# Side-chain replacements in a minibinder against a SAM-dependent methyltransferase

The site considered here, on a SAM-dependent methyltransferase from Actinomycetes, poses a problem of mixed chemistry. Aromatic and aliphatic side chains lie among charged groups and loop backbone, so a binder must cover nonpolar surface without stranding polar atoms. All structures and binding effects described here are computed, not measured.

Target sequence: MTATAANYVWLDERYPALAEAYCFTLVHNLPPSDLLARRRGQTEPSQTGTAAIADSAFDRPGRSDNARQFIAMTTVGDRTLLLEPNGYLGVTEEEALSTSAGTRWVSHFVNINGLDSFLWAEDTAKRLTFEPGLPDHRWRTTPDELLDAMHHSGFQFWDETSDTAEPVATEAAFALAEHLTGVRITPELLQDTTFVCGSAEIR

Starting design, a helical minibinder of 84 residues: MTMKNLRFRLKRIILKHNPPEALEEFIEKTFDLVLEAKTLEEIKEVLEFAYELFVEISGDNEEAVEEFRKIIEEDFEEFKEEYQ

Predicted complex (target, then binder):
């Protein structure tokens, strides 16, 4: 059964703060320690569950003007999950391209200002980029390869969506990422995982 | 009114009146500004920049410009009431 936005409606209900501001990355062939090393990150104590991770991301004393992004990682299936509470590094060209060498990289992001992005990259090549809130416009090297999967995932295309439809772009992005990677994100994963944590510089 | 809904409506106006490349330019030129905006005043400045950019892209299309201006002015006031 291929994932759809309906499989992720729990995210906003159970984790509303996370649902409004996150970057999730699923990457093949890059273990957590190698990922942290590529970002020249500093190791930090492990944390269990997203509540502890949010506290670590927001309440860090003594931060300098050159801000650092808190990151949390775990292995799920044959992928590394990288979570950035209130972050965006996984969808940026500079950070994602330099880190994605030799990998299959799937990231999606939203923030409180309503900026969103979905990125599929392989070995430094951006295959598909689009905004989950406006999936009608897609770009990079293979913009239409996933169009059927995007419809199945539940993305709301401009000409096909009722004025009264509930917005589900974030949930659809999780479903498309599951389609691409075979990894389902669950409430239990977010609650019970002990994450390998660190911080990366933001340029 | 949320910032997500405001942004969605602005992007639809762009696509309604312009080829897709105009939306790509709009997204490229505003991404970092939107990402870095932390205050209501900074958000207002981003929207003012977005308006100026839209006017440059849309040229003499007065209907499009007025539609875009109305969304910024009317919907931003609604957004502002809910911001805090």
């Amino acid at each position: 059964m291929t994932a759809t936005a309906a499989n992720y409606v729990w995210l906003d209900e159970r984790y509303p703060a996370l649902a409004e501001a996150y970057c999730f990355t699923l990457v093949h062939n890059l273990p957590p320690s190698d990922l942290l090393a590529r970002r020249r990150g500093q190791t930090e104590p492990s944390q269990t569950g997203t509540a502890a991770i949010a506290d670590s991301a927001f309440d860090r004393p003594g931060r300098s003007d050159n801000a650092r992004q808190f990151i949390a990682m775990t292995t799920v299936g044959d992928r590394t999950l990288l979570l950035e509470p209130n972050g965006y590094l996984g969808v940026t060209e500079e950070e994602a391209l330099s880190t994605s060498a030799g990998t299959r990289w799937v990231s999606h992001f939203v923030n409180i200002n309503g900026l969103d992005s979905f990125l599929w990259a392989e070995d430094t090549a951006k295959r598909l980029t689009f905004e989950p809130g406006l999936p009608d416009h897609r770009w990079r090297t293979t913009p239409d390869e996933l169009l059927d999967a995007m419809h199945h995932s539940g993305f709301q295309f401009w000409d096909e969506t009722s004025d009264t439809a509930e917005p589900v772009a974030t949930e659809a992005a999780f479903a498309l990422a599951e389609h691409l990677t075979g990894v389902r994100i669950t409430p239990e994963l977010l609650q019970d995982t002990t994450f390998v944590c660190g911080s990366a510089e933001i340029r | 009114m949320t910032m997500k809904n405001l942004r969605f409506r602005l992007k639809r106006i762009i696509l309604k009146h312009n080829p897709p490349e105009a939306l790509e330019e709009f997204i490229e030129k505003t991404f970092d500004l939107v990402l870095e905006a932390k205050t209501l005043e900074e958000i207002k400045e981003v929207l003012e920049f977005a308006y100026e950019l839209f006017v440059e892209i849309s040229g003499d299309n007065e209907e499009a410009v007025e539609e875009f201006r109305k969304i910024i002015e009317e919907d931003f006031e609604e957004f502002k009431e809910e911001y805090q």

Each variant is made from, and compared with, the baseline, meaning the best design up to that point. Replacements always refer to the binder.

## I57->L

I57->L is predicted to hurt binding. Binder I57, in helix 3, has no persistent contact with the target, yet with leucine the complex cannot be modelled confidently. The contacts offer no explanation, and the starting design remains the baseline.

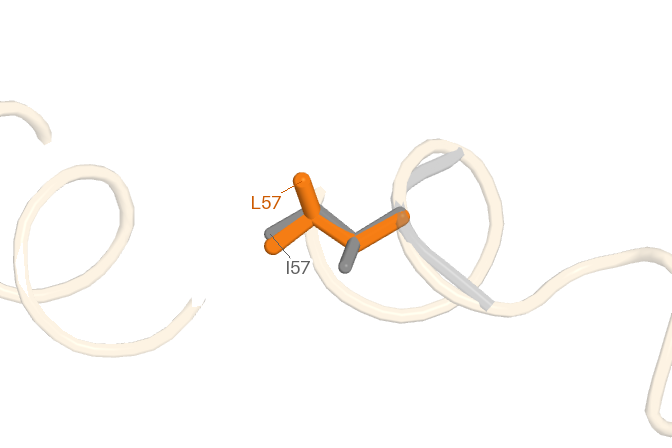
I57->L overlaid on the baseline pose, with the old side chain gray and the new one orange; target residues, blue in these close-ups, are too distant to appear. Here and below, any dashes link polar atoms that lie close in one sampled model; some don't hold up in repeat predictions, and the text doesn't count them.

## E24->R

When E24->R is introduced, the predicted complex is weaker. Binder E24, in helix 2, lies against target H137 and hydrogen-bonds to it, whereas arginine yields no reliable binding mode. That bond may matter in this particular arrangement, so glutamate stays.

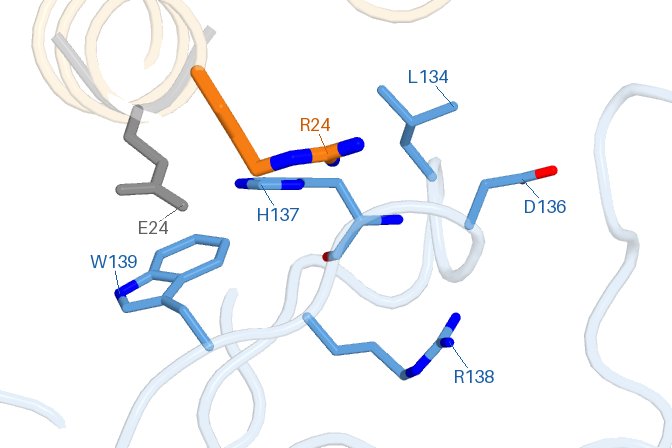
E24->R overlaid on the baseline pose, near target D136, H137 and W139.

## K11->L/L15->E/A50->R

K11->L/L15->E/A50->R is a stronger predicted binder than the baseline. In helix 1, position 11 gives up a salt bridge to target E131, keeps target L134 and reaches target W158, both natural partners for leucine. Position 15 exchanges contact with L134 for W158 and a hydrogen bond to target H137. In helix 3, the new arginine bonds to the backbone of target N113.

The binder also shifts: its V34 and L35 gain backbone hydrogen bonds to target N111, while its R7 loses one to target G114. No single replacement can be credited, and all three are carried forward.

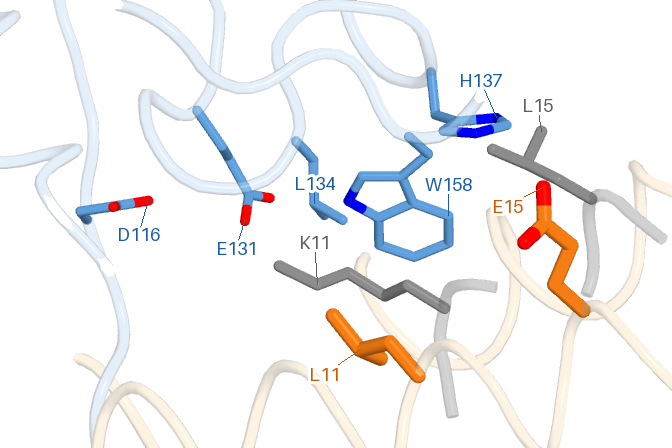
K11->L/L15->E among target E131, L134, H137 and W158.

## K38->E/I43->V

K38->E/I43->V leaves the predicted hold on the target far looser. In the baseline, binder loop residue K38 hydrogen-bonds to the backbone of target N86, and binder I43, in helix 3, rests against target I112. The variant has no dependable placement. Glutamate cannot donate a hydrogen bond as lysine does, and valine offers less nonpolar surface, so either could be responsible. Neither is kept.

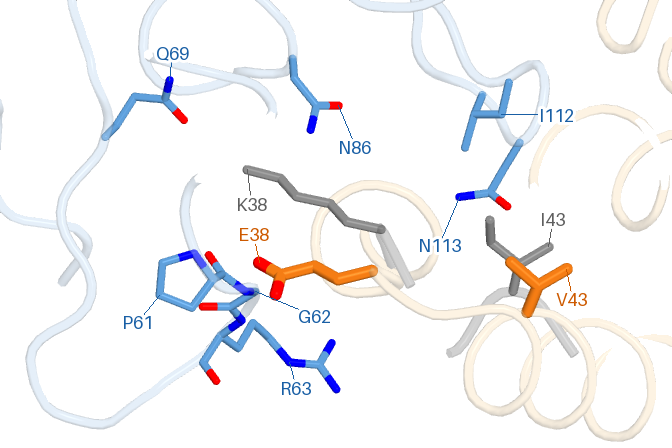
K38->E/I43->V overlaid on the baseline pose, near target R63, N86 and I112.

## R7->Q/V46->E

R7->Q/V46->E appears, by computation, to hurt binding severely. Binder R7, in helix 1, lies along target G114 and L115 and forms a salt bridge with target E131, which neutral glutamine cannot reproduce. Binder V46, in helix 3, only grazes target N113, but glutamate there might disturb the binder's own packing. The variant cannot be placed with confidence and is set aside.

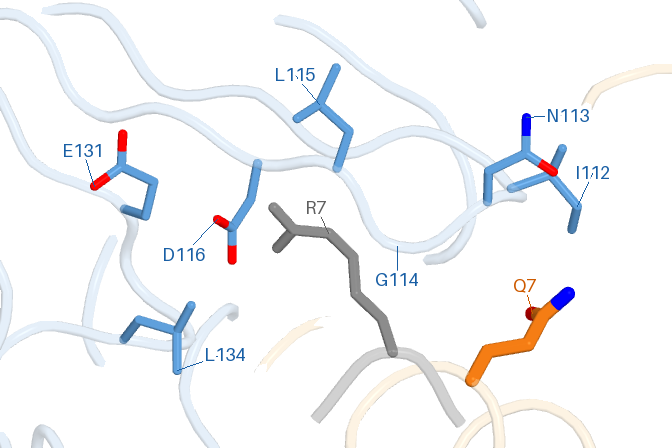
R7->Q beside target G114, L115 and E131.

## R7->L/L11->W/I27->Y

With R7->L/L11->W/I27->Y introduced, the modelled complex is much weaker. Leucine removes the charge that pairs with target E131. Tryptophan adds considerable bulk where binder L11 meets target L134 and W158, as does tyrosine where binder I27, in helix 2, skims target E131, L134 and R138. No trustworthy pose emerges, so charge loss and crowding remain equally plausible causes. The baseline stands.

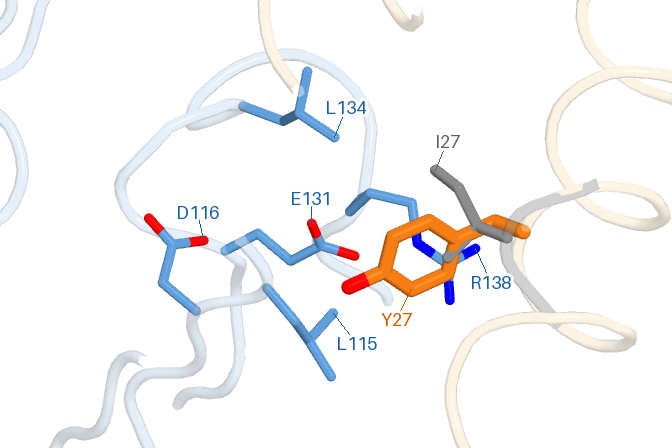
I27->Y overlaid on the baseline pose, near target E131, L134 and R138.

## M3->D/R7->S

As a variant of the baseline, M3->D/R7->S is expected to bind far more weakly. Aspartate puts a charge where binder M3, early in helix 1, covers target I112 and N113, and serine is too short and uncharged to substitute for arginine. The binding mode becomes uncertain, and the pair is dropped. Removal of binder R7 has now accompanied a large predicted loss with glutamine, leucine and serine, which suggests that its salt bridge matters, although it is never replaced alone.

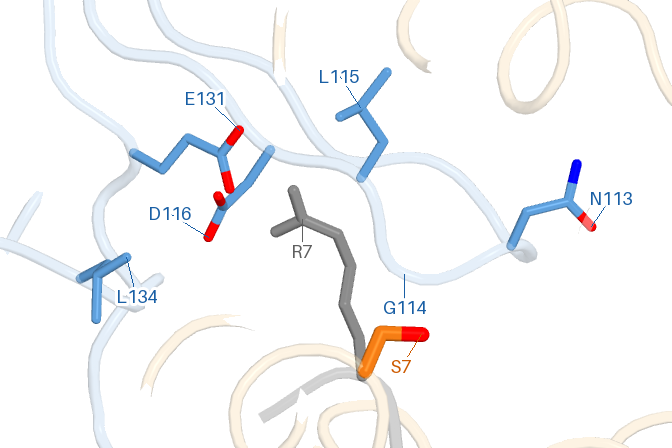
R7->S beside target G114, L115 and E131.

## L35->K

L35->K tightens the predicted hold on the target. At this helix 2 position, lysine preserves leucine's contacts with target Y88 and F109 and the backbone hydrogen bond to target N111. It loses target L115 but adds a hydrogen bond to target T92. Binder F31 also reaches target S117, and binder K38 reaches Y88. Lysine probably suits the position because its hydrocarbon stem can lie against aromatic rings while its amine extends to polar surroundings. This variant becomes the baseline.

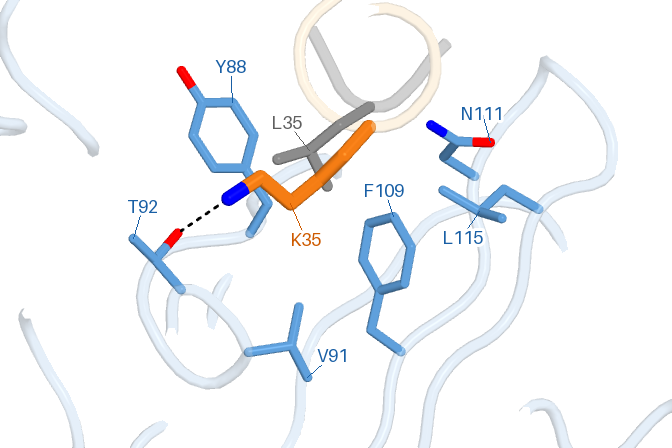
L35->K among target Y88, T92, F109 and N111.

## L23->I/V34->G

L23->I/V34->G seems to help binding in the prediction. Both positions are in helix 2. Isoleucine meets target L134 and H137 just as leucine does. Glycine gives up valine's contacts with target N113 and L115 but keeps the backbone hydrogen bonds to target N111 and N113.

Elsewhere, binder A37 and R50 lose their hydrogen bonds to N113, and binder K35 now touches target T92 without bonding to it. These losses do not explain a gain; glycine may let the backbone settle more comfortably, but its effect is not isolated. Both replacements are retained.

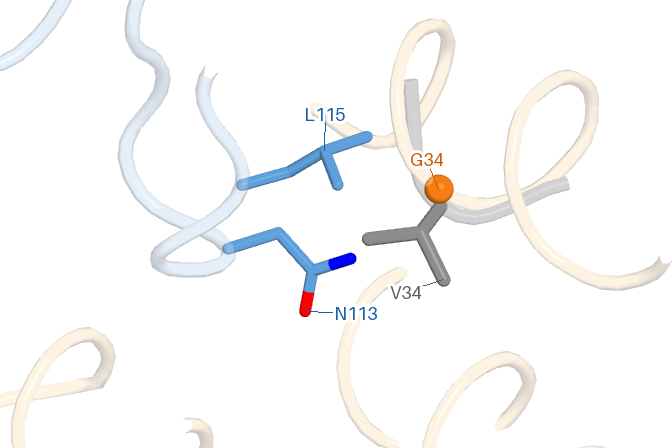
V34->G beside target N113 and L115.

## E36->S/D75->N

When E36->S/D75->N is introduced, the computed complex is about as tight as before. Serine at binder position 36, in helix 2, touches target R63 and Y88 as glutamate does, suggesting that the negative charge is dispensable. Position 75, in helix 4, has no lasting target contact in either form. Gains and losses elsewhere, including hydrogen bonds, apparently balance, and the baseline is unchanged.

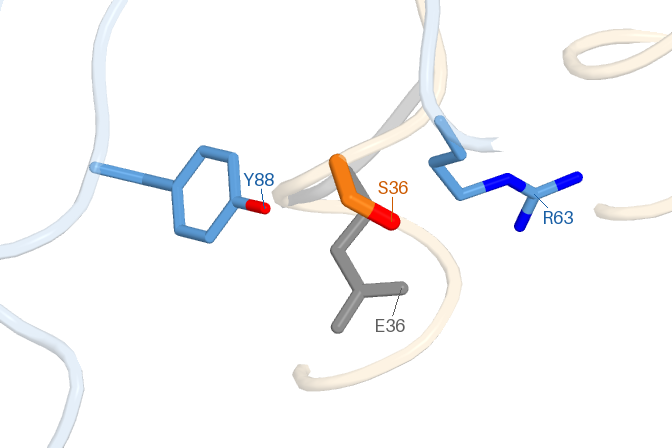
E36->S beside target R63 and Y88.

## L11->F/E24->R

L11->F/E24->R is modelled as a stronger binder than the baseline. Phenylalanine keeps leucine's contact with target L134 and extends to target H137, a reasonable partner for an aromatic ring. Binder R7 regains its hydrogen bond to the backbone of target G114, and binder I27 reaches H137.

Position 24 exchanges contact with target W139 for a glancing approach to target T141. The same arginine is unfavorable in the starting design, but in the present baseline glutamate has no bond to H137 to lose, which may explain the tolerance. The contacts point toward phenylalanine as the source of the gain, without isolating it. Both replacements are adopted.

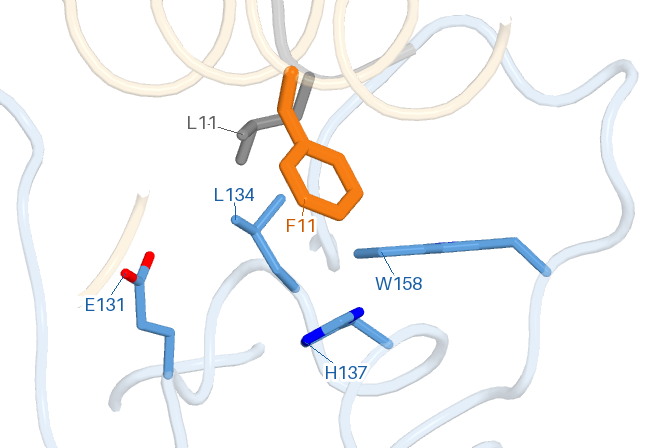
L11->F among target L134, H137 and W158.

## E82->L

E82->L leaves the modelled hold on the target much looser. Binder E82, in helix 4, makes no regular target contact, and leucine merely brushes target I112. Although helix 2 gains contacts, the beginning of helix 1 loses them: binder M3 leaves target N113, K4 leaves target G114, and N5 loses its hydrogen bond to the backbone of target A165. The cost therefore seems indirect, and glutamate is kept.

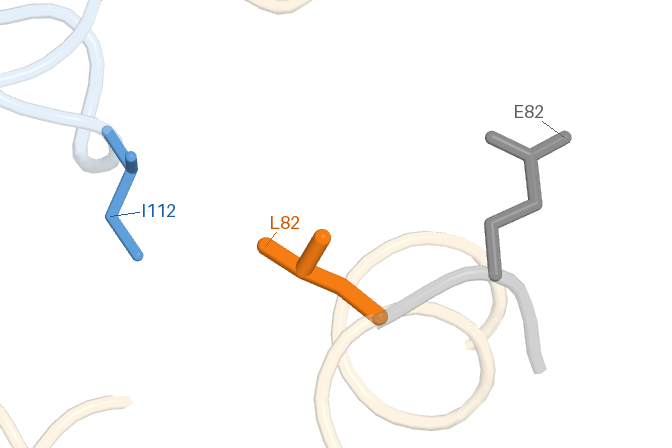
E82->L near target I112, with the old binder overlaid on the new pose.

## F8->N/L10->Y

F8->N/L10->Y is predicted to impair binding greatly. Binder F8, in helix 1, spreads across target W158 and the loop from S162 to A165, whereas the small, polar asparagine touches only target G133. Position 10 stays off the interface. The binder shifts and makes new contacts, but its N5 and R7 lose hydrogen bonds to target backbone, and its F11 leaves target H137. Loss of the ring is the likelier cause, though tyrosine could act indirectly. The variant is discarded.

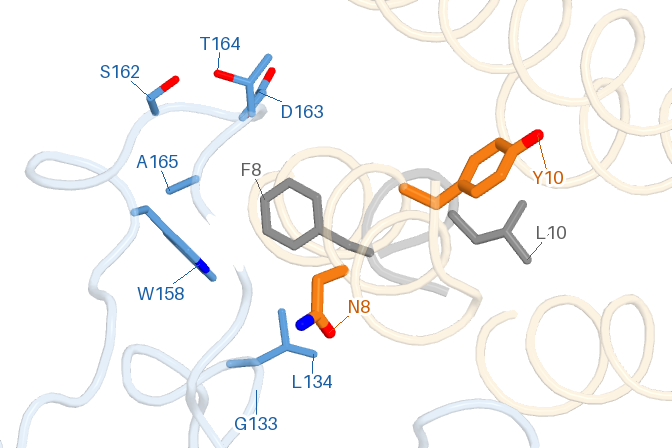
F8->N/L10->Y with target G133, W158 and S162 to A165.

## F8->H/I43->F

Once F8->H/I43->F is introduced, the predicted complex is far weaker, and its geometry is uncertain. Histidine keeps a ring at binder position 8, but a smaller, more polar one that may suit target W158 and the adjoining loop poorly. Phenylalanine may crowd target I112 and N113, where binder I43 sits. The two effects cannot be separated, and the baseline holds.

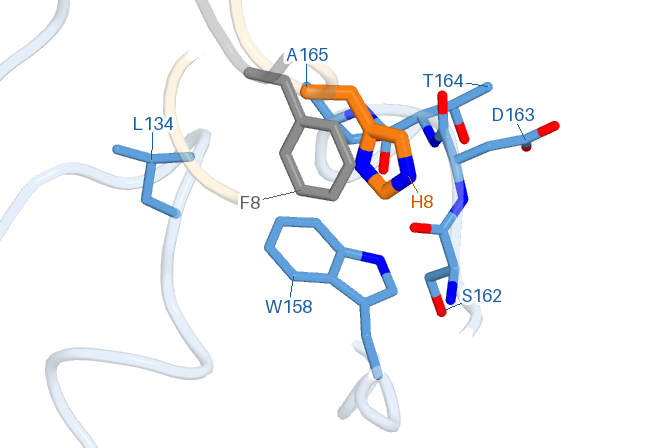
F8->H overlaid on the baseline pose, near target W158 and S162 to A165.

## K35->I/A37->V

K35->I/A37->V is expected to be a much weaker binder than the baseline. Binder K35 lies against target Y88, T92 and F109, with its backbone bonded to target N111, while the neighboring binder loop residue A37 lightly touches target R63 and N111 to N113. Both new side chains branch close to the backbone and could obstruct this approach. No convincing pose is available to test that idea, and neither is adopted.

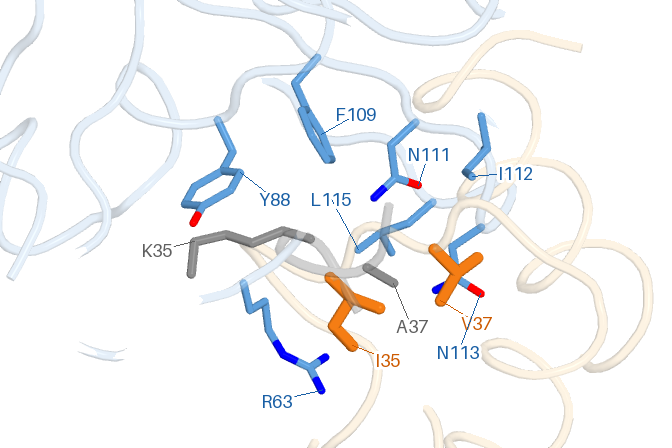
K35->I/A37->V overlaid on the baseline pose, near target Y88, F109 and N111.

## The resulting design and the preferences of the site

The best design overall is the one reached with L11->F/E24->R. It has a confidently modelled interface and is predicted to bind far better than the start, from which it differs by K11->F/L15->E/L23->I/E24->R/V34->G/L35->K/A50->R.

Final sequence: MTMKNLRFRLFRIIEKHNPPEAIREFIEKTFDLGKEAKTLEEIKEVLEFRYELFVEISGDNEEAVEEFRKIIEEDFEEFKEEYQ

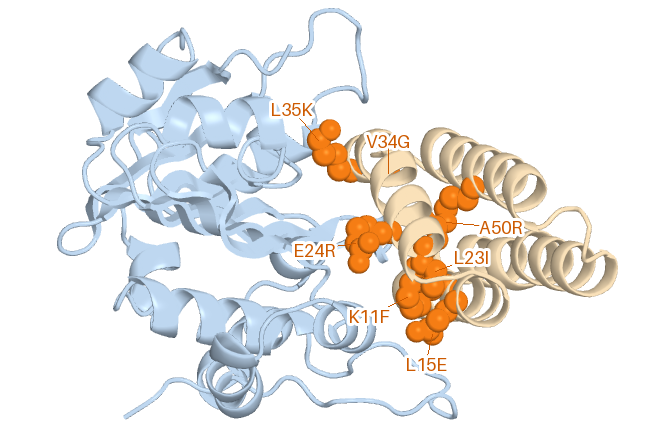
The final complex, with the target pale blue, the binder pale orange and the side chains that differ from the start as orange spheres.

In binder helix 1, the predictions favor arginine at position 7, paired with target E131, and phenylalanines at 8 and 11, the first against target W158 and its neighboring loop, the second against target L134 and H137. Binder E15 ends up near the like charge of target D136, so its retention is weak evidence for an acid there.

In helix 2, they favor nonpolar side chains at 23 and 27 against target H137, and at 31 against target V91 and L115. Glycine at 34 and lysine at 35 offer backbone hydrogen bonds to target N111, with the lysine stem along target Y88 and F109. Further along the binder, they favor alanine at 37, lysine at 38 for the backbone of target N86, and isoleucine at 43 against target I112.

The changes to avoid, mostly inferred from combined replacements, are loss of the charge at binder position 7, polar residues at 8, branching at 35 and 37, and a change of size at 43. Positions outside the interface also call for caution, since leucine alone at either 57 or 82 weakens predicted binding.